# Reviewing a minibinder for a Pseudomonas phage tail assembly chaperone

An isoleucine on a loop of the target, a phage tail assembly chaperone from Pseudomonas, lay against the second and third helices of an 85-residue minibinder.

Target sequence: MAKNQRLYSPATGCTYIPNISTDIPADAVPISEERFLEVLAVTVAGKVLGHDAEGLPVLIDAQAPATDLAMEERQWRDGRLAEMIWLRDRHRDQLEIGVQTNLSAEQFRGLLTYLQALRDWPQSSDFPDINFRPVAPAFLEQQGRPA

Starting binder: MKKLSTREKAEALIEAMKEKVKEPKYANRTTIEAIKQLEKLLEKADEEGFDEEEIKYYAYMIMEGITYKAFFSGKVKDAYEELMR

Modelled complex:
């Protein structure tokens, strides 16, 4: 029971199982299966995910704030595309001048597929929920943004 | 007759999921986290000797945490259904 109690993190938007999950976020709180099914396991037209004072998920109206969220999320997508395009250009330049590429052919294909998913993101039924953004292949997180 | 063990079926599910998330539209926080949890489930099963029903129970809970339901299709759906058989 307690070891199988589903936990929810508002920071990640994911659920966790204490007996199994590792790296459970410090903000994770117990969530009943009823709340989980009513809020996270469904999509309701006109509603988006929010959080109550205890950090538990609730559905809230997607009125004028939802319009602002869609605009902000499109801006994020556009910025992410701009950040990643230099990797495509670098790979093409490296091939043109005949030097060793930083990305393998497979990684480059993964990059291009990710760019396409970003372009398609606004048409997703999950848009603009940031918890469902396309996730970059792992190699992009290590190469695209020097600290 | 050669049948996959429950552990081998869970491994097949994980591999199908890893293949599917190579398409970025399927690689989101919940699908990536579910893969991590399934891998940890198998580690715990080895360490603690989970029986078939325990593996299926935890796999069920983990897969329910994937809120992007389009992920449950194709080879992932087939592998999951075989595991839960």
């Amino acid at each position: 029971m307690a070891k199988n109690q589903r936990l929810y993190s508002p920071a990640t938007g994911c659920t966790y199982i204490p007996n199994i999950s590792t790296d459970i976020p410090a903000d994770a709180v117990p969530i009943s299966e009823e709340r989980f099914l009513e809020v996270l396991a469904v999509t309701v037209a006109g509603k988006v995910l929010g959080h109550d004072a205890e950090g538990l998920p609730v559905l809230i109206d997607a009125q004028a704030p939802a319009t602002d969220l869609a605009m902000e999320e499109r801006q994020w997508r556009d910025g992410r595309l701009a950040e990643m395009i230099w990797l495509r250009d670098r790979h093409r330049d490296q091939l043109e001048i005949g030097v060793q590429t930083n990305l393998s052919a497979e990684q480059f294909r993964g990059l291009l597929t990710y760019l396409q998913a970003l372009r398609d993101w606004p048409q997703s039924s999950d848009f603009p929920d940031i918890n469902f953004r396309p996730v970059a292949p792992a190699f992009l997180e290590q190469q695209g943004r020097p600290a | 007759m050669k049948k996959l063990s429950t552990r081998e079926k869970a491994e097949a599910l994980i591999e199908a999921m890893k293949e599917k998330v190579k398409e970025p539209k399927y690689a989101n926080r919940t699908t990536i986290e579910a893969i991590k949890q399934l891998e940890k489930l198998l580690e715990k099963a080895d360490e603690e000797g989970f029986d078939e029903e325990e593996i299926k129970y935890y796999a069920y809970m983990i897969m329910e945490g994937i809120t992007y339901k389009a992920f449950f299709s194709g080879k992932v759906k087939d592998a999951y259904e075989e595991l839960m058989r």

All structures and binding outcomes here were computed, and none was checked by experiment. Each step modified the baseline, the best design so far, and its substitutions were carried forward only if it scored higher.

## Step 1: E64Q

Binder Glu64, on helix 3, grazed target Arg6 and Phe36. Predicted binding was unchanged with glutamine. Gln64 rested against Phe36 while some contacts elsewhere lapsed, and the negative charge appeared dispensable.

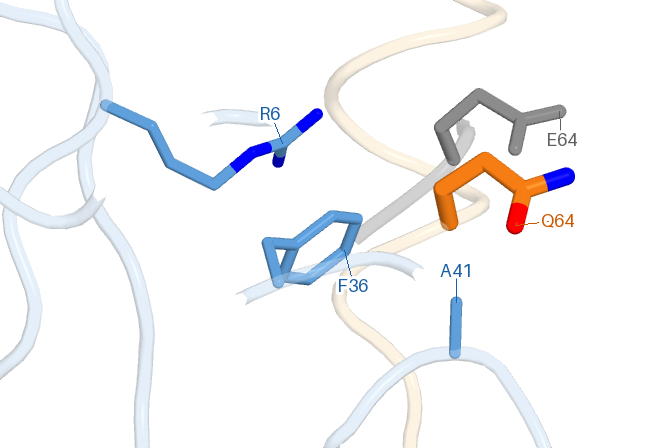
E64Q is shown with the old side chain gray, the new one orange, and target Arg6, Phe36 and Ala41 blue. Each close-up shows one of several predicted models, with close polar atoms joined by dashes; a bond that most other predictions lack is treated as absent in the text.

## Step 2: I62E

Binder Ile62, on helix 3, lightly touched target Ile17 and Ile20. Glutamate scored below the baseline. No reliable bound arrangement emerged, possibly because a carboxylate is costly to strip of water beside hydrophobic side chains.

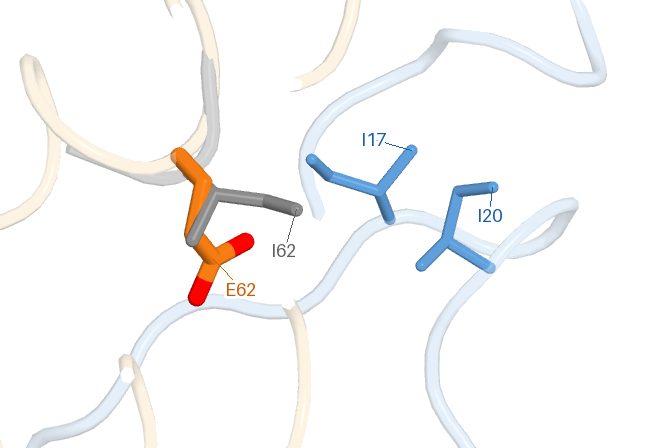
I62E is overlaid on the earlier pose, near target Ile17 and Ile20.

## Step 3: Y57F

Binder Tyr57, on helix 3, lay against target Asn4 and hydrogen-bonded to it. Phenylalanine was superior by the score and was kept. The ring still met Asn4 without its hydroxyl, suggesting that the bond had added little. Other contacts were lost, so the interface did not readily explain the gain.

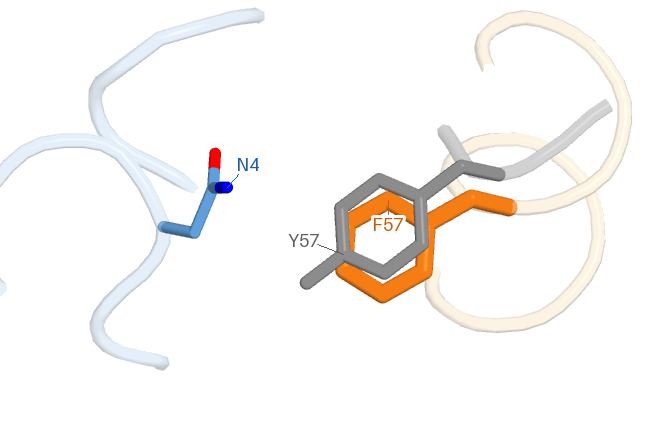
Y57F is shown beside target Asn4.

## Step 4: L41D

Binder Leu41, on helix 2, sat against target Ile20. Aspartate was predicted to be severely damaging. The binder could no longer be placed with confidence, probably because a short, charged side chain could not replace leucine's hydrophobic cover over Ile20.

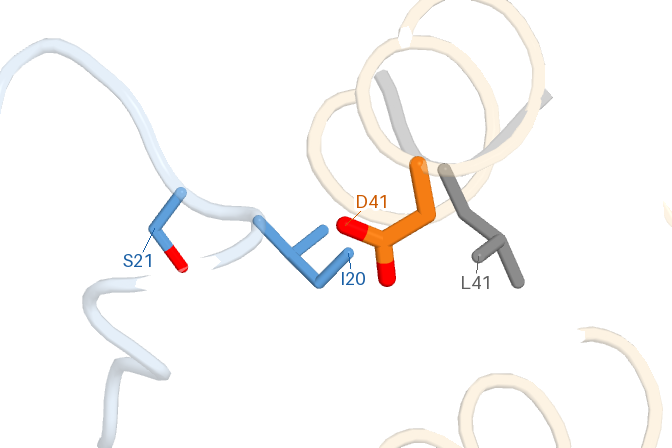
L41D is overlaid on the earlier pose, near target Ile20 and Ser21.

## Step 5: Y58A

Binder Tyr58, on helix 3, spanned target Asn4, Ile17, Asn19 and Ile20, hydrogen-bonding to the asparagines. Alanine underperformed in silico and left the docking uncertain. A methyl group presumably supplied neither the ring's broad surface nor the polar reach suited to this mixed patch.

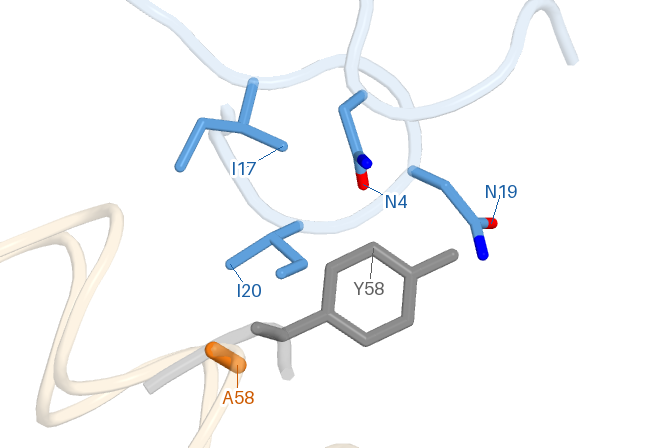
Y58A is shown with target Asn4, Ile17, Asn19 and Ile20.

## Step 6: T67P

Binder Thr67, in the loop after helix 3, brushed target Leu40. Proline was predicted to be tolerated, without an advantage. It leaned on target Val42, and the loop apparently accommodated its restricted backbone.

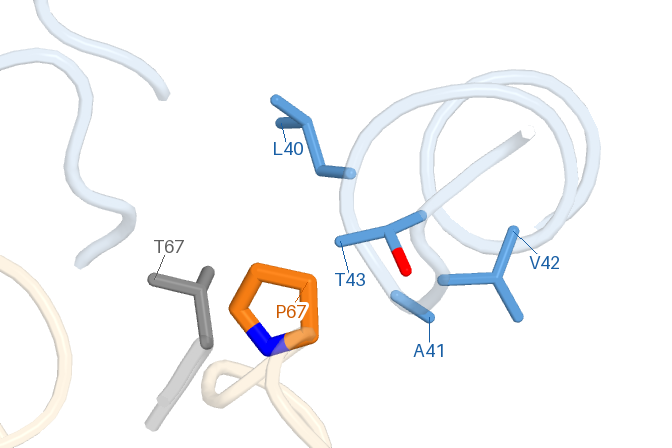
T67P is shown with target Leu40, Ala41, Val42 and Thr43.

## Step 7: R29K

Binder Arg29, on helix 2, hydrogen-bonded to the backbone of target Ala11 and Thr12 and rested on Thr12. Lysine scored level with the baseline. It retained the packing without the bonds, which suggested that they contributed little.

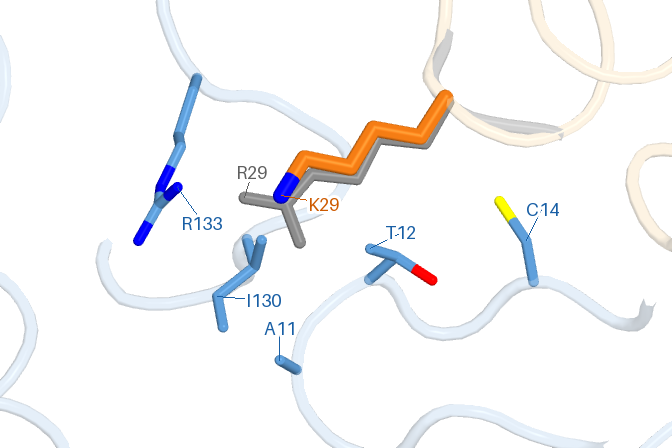
R29K is shown near target Ala11, Thr12, Cys14, Ile130 and Arg133, with the old binder overlaid on the new pose.

## Step 8: R29E

Binder Arg29, still bonded to target Ala11 and Thr12, next had its charge reversed. Predicted binding held steady. Glu29 only skimmed target Thr12 and Cys14, so this position seemed to require neither positive charge nor close contact.

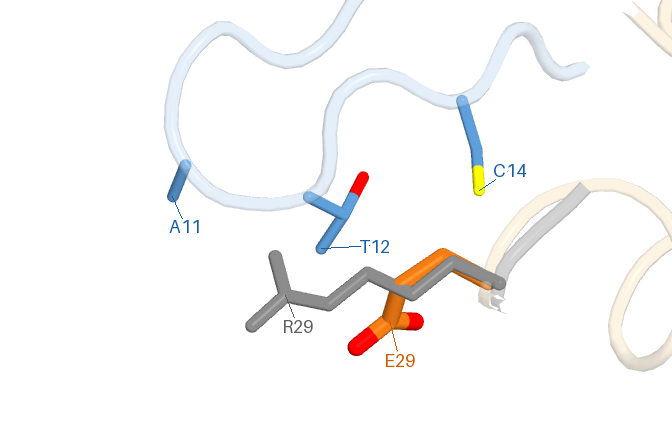
R29E is shown with target Ala11, Thr12 and Cys14.

## Step 9: K44A

Binder Lys44, on helix 2, lay along target Asn19 and hydrogen-bonded to its backbone. Alanine reduced predicted binding, and no dependable complex was obtained. Lysine's length and terminal amine may both have helped secure this target loop.

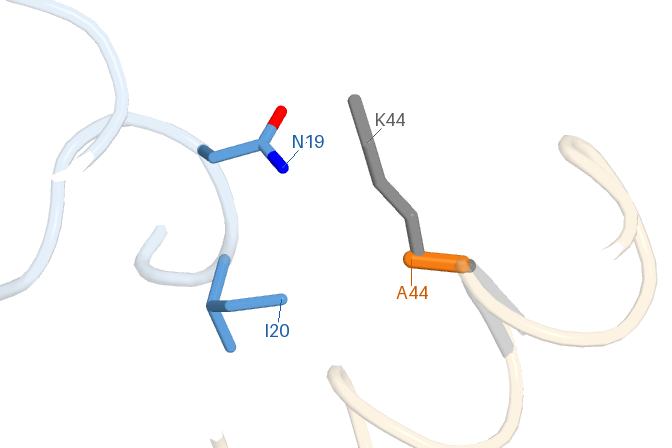
K44A is overlaid on the earlier pose, near target Asn19 and Ile20.

## Step 10: T30R

Binder Thr30, on helix 2, scarcely reached target Gly13 and Cys14. Arginine outperformed it in silico and joined the baseline. The binder shifted, with Arg30 hydrogen-bonding to the Gly13 backbone and meeting target Phe132. Binder Pro24, Ala27 and Asn28 gained contacts with target Thr113, Val135 and Phe132, respectively. The benefit may have reflected both longer reach and this repositioning.

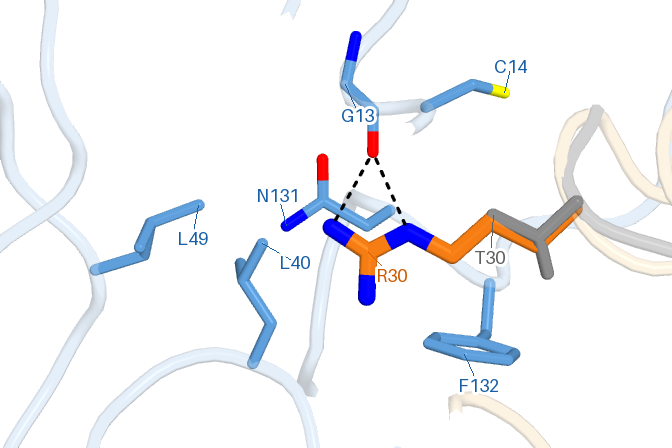
T30R is shown near target Gly13, Cys14, Leu40, Leu49, Asn131 and Phe132, with the old binder overlaid on the new pose.

## Step 11: R30F

Binder Arg30 now bridged target Gly13 and Phe132. Phenylalanine was inferior by the score. Its ring contacted target Asn131 and Phe132, but the Gly13 bond was gone. Aromatic bulk appeared a poor replacement for a flexible, positively charged side chain.

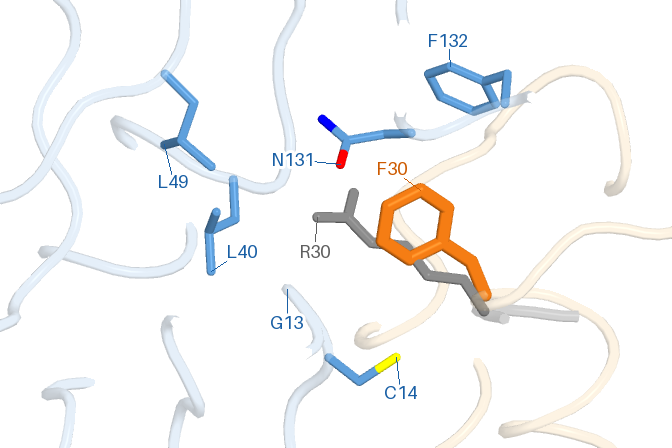
R30F is shown with target Gly13, Cys14, Leu40, Leu49, Asn131 and Phe132.

## Step 12: E64Q and T67P

Binder Glu64 rested on target Phe36, while binder Thr67 had no consistent partner. Together, glutamine and proline were predicted to be advantageous, and both were retained. Gln64 stayed on Phe36 and hydrogen-bonded to target Arg6, and Pro67 fitted against target Ala41, Val42 and Thr43. Binder Arg30 left target Phe132 and gained a bond to the backbone of target Leu40.

Each substitution had been neutral alone on an earlier baseline, so neither could take the credit. They may have cooperated, or benefited from the shift that accompanied T30R.

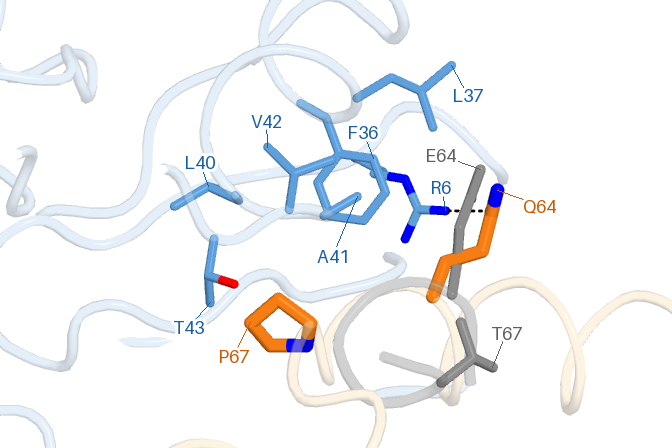
E64Q and T67P are shown with target Arg6, Phe36, Leu37, Leu40, Ala41, Val42 and Thr43.

## Step 13: R30K

Binder Arg30 hydrogen-bonded to the backbone of target Gly13 and Leu40 and lay against the latter. Lysine scored about the same, so arginine stayed. Lys30 made only glancing contact with target Gly13, Cys14 and Leu40. Given the threonine and phenylalanine results, length and positive charge seemed more important than particular bonds.

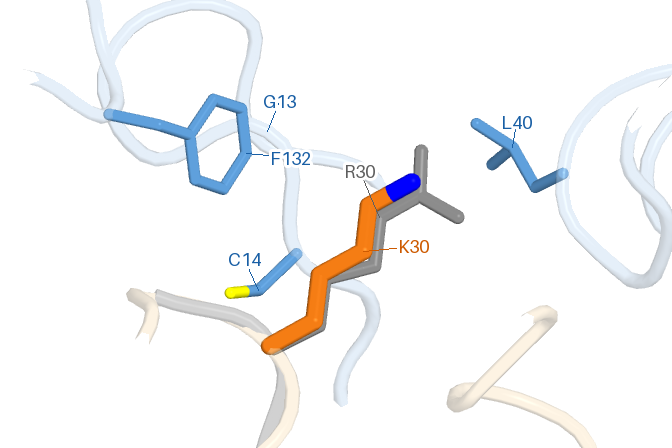
R30K is shown near target Gly13, Cys14, Leu40 and Phe132, with the old binder overlaid on the new pose.

## Step 14: Q37Y

Binder Gln37, on helix 2, hydrogen-bonded to the backbone of target Thr15, in a strand. Tyrosine scored far below the baseline and yielded no trustworthy placement. Its rigid ring probably crowded the strand and could not reproduce the amide's bond.

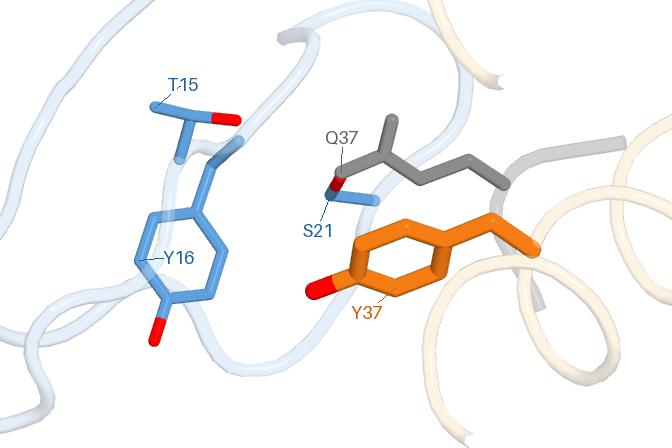
Q37Y is shown with target Thr15, Tyr16 and Ser21.

## Step 15: K40Q

Binder Lys40, on helix 2, made marginal contact with target Ile20 and Thr22. Predicted binding improved with glutamine, which was carried forward. Gln40 hydrogen-bonded to Thr22, suggesting that a shorter, neutral amide fitted better. Farther away, binder Pro24 settled against target Gln116 and Ala117, and binder Arg29 against target Val135, which may also have helped.

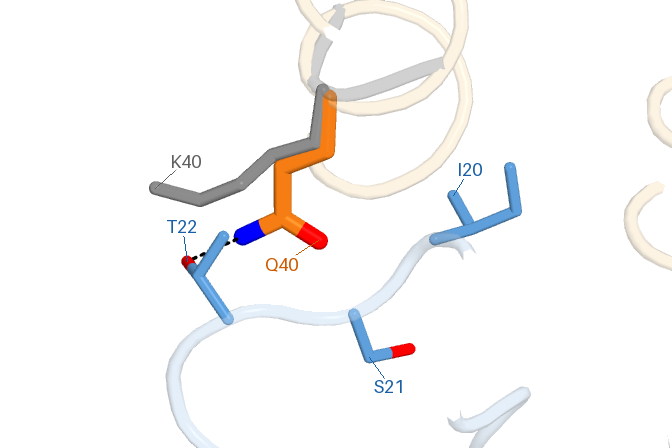
K40Q is shown near target Ile20, Ser21 and Thr22, with the old binder overlaid on the new pose.

## Step 16: E48K

Binder Glu48, on helix 2, had no persistent contact with the target. Lysine left predicted binding essentially unchanged and was not kept. It hydrogen-bonded to target Asn19, but binder Lys44 lost its packing there and some distant contacts lapsed, perhaps cancelling any gain.

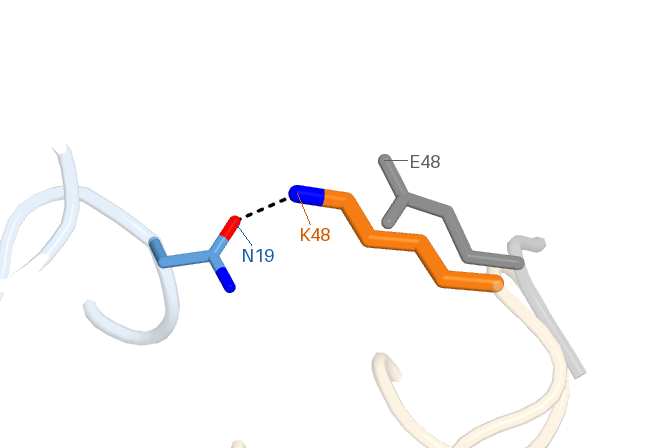
E48K is shown beside target Asn19.

## The design with T30R, K40Q, Y57F, E64Q and T67P

The best design came from step 15. It scored far above the start, and its interface was predicted with confidence.

Final binder: MKKLSTREKAEALIEAMKEKVKEPKYANRRTIEAIKQLEQLLEKADEEGFDEEEIKFYAYMIMQGIPYKAFFSGKVKDAYEELMR

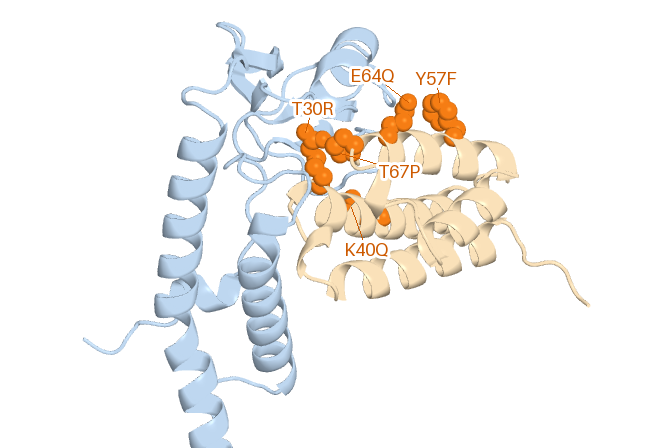
The final complex is shown with the target pale blue, the binder pale orange, and side chains that differ from the start as orange spheres.

## What this target wanted from a binder

The predictions favored hydrophobic cover for target Ile17 and Ile20, bordered by polar contacts. On the binder, that meant leucine at 41, a nonpolar residue at 62, tyrosine's ring and hydroxyl at 58, a long hydrogen-bond donor at 44, and glutamine at 37 facing the target strand. These assignments were inferences, each resting on one replacement that left the pose uncertain.

Around that core, the predictions preferred a long, positive side chain at binder position 30, an amide at 40, phenylalanine over tyrosine at 57, and Gln64 together with Pro67. Positions 29 and 48 accepted charge reversal, and an added hydrogen bond did not by itself ensure better predicted binding. The substitutions to avoid were acids at 41 or 62, truncation to alanine at 44 or 58, and aromatic rings at 30 or 37, with the largest predicted penalties at 37 and 41.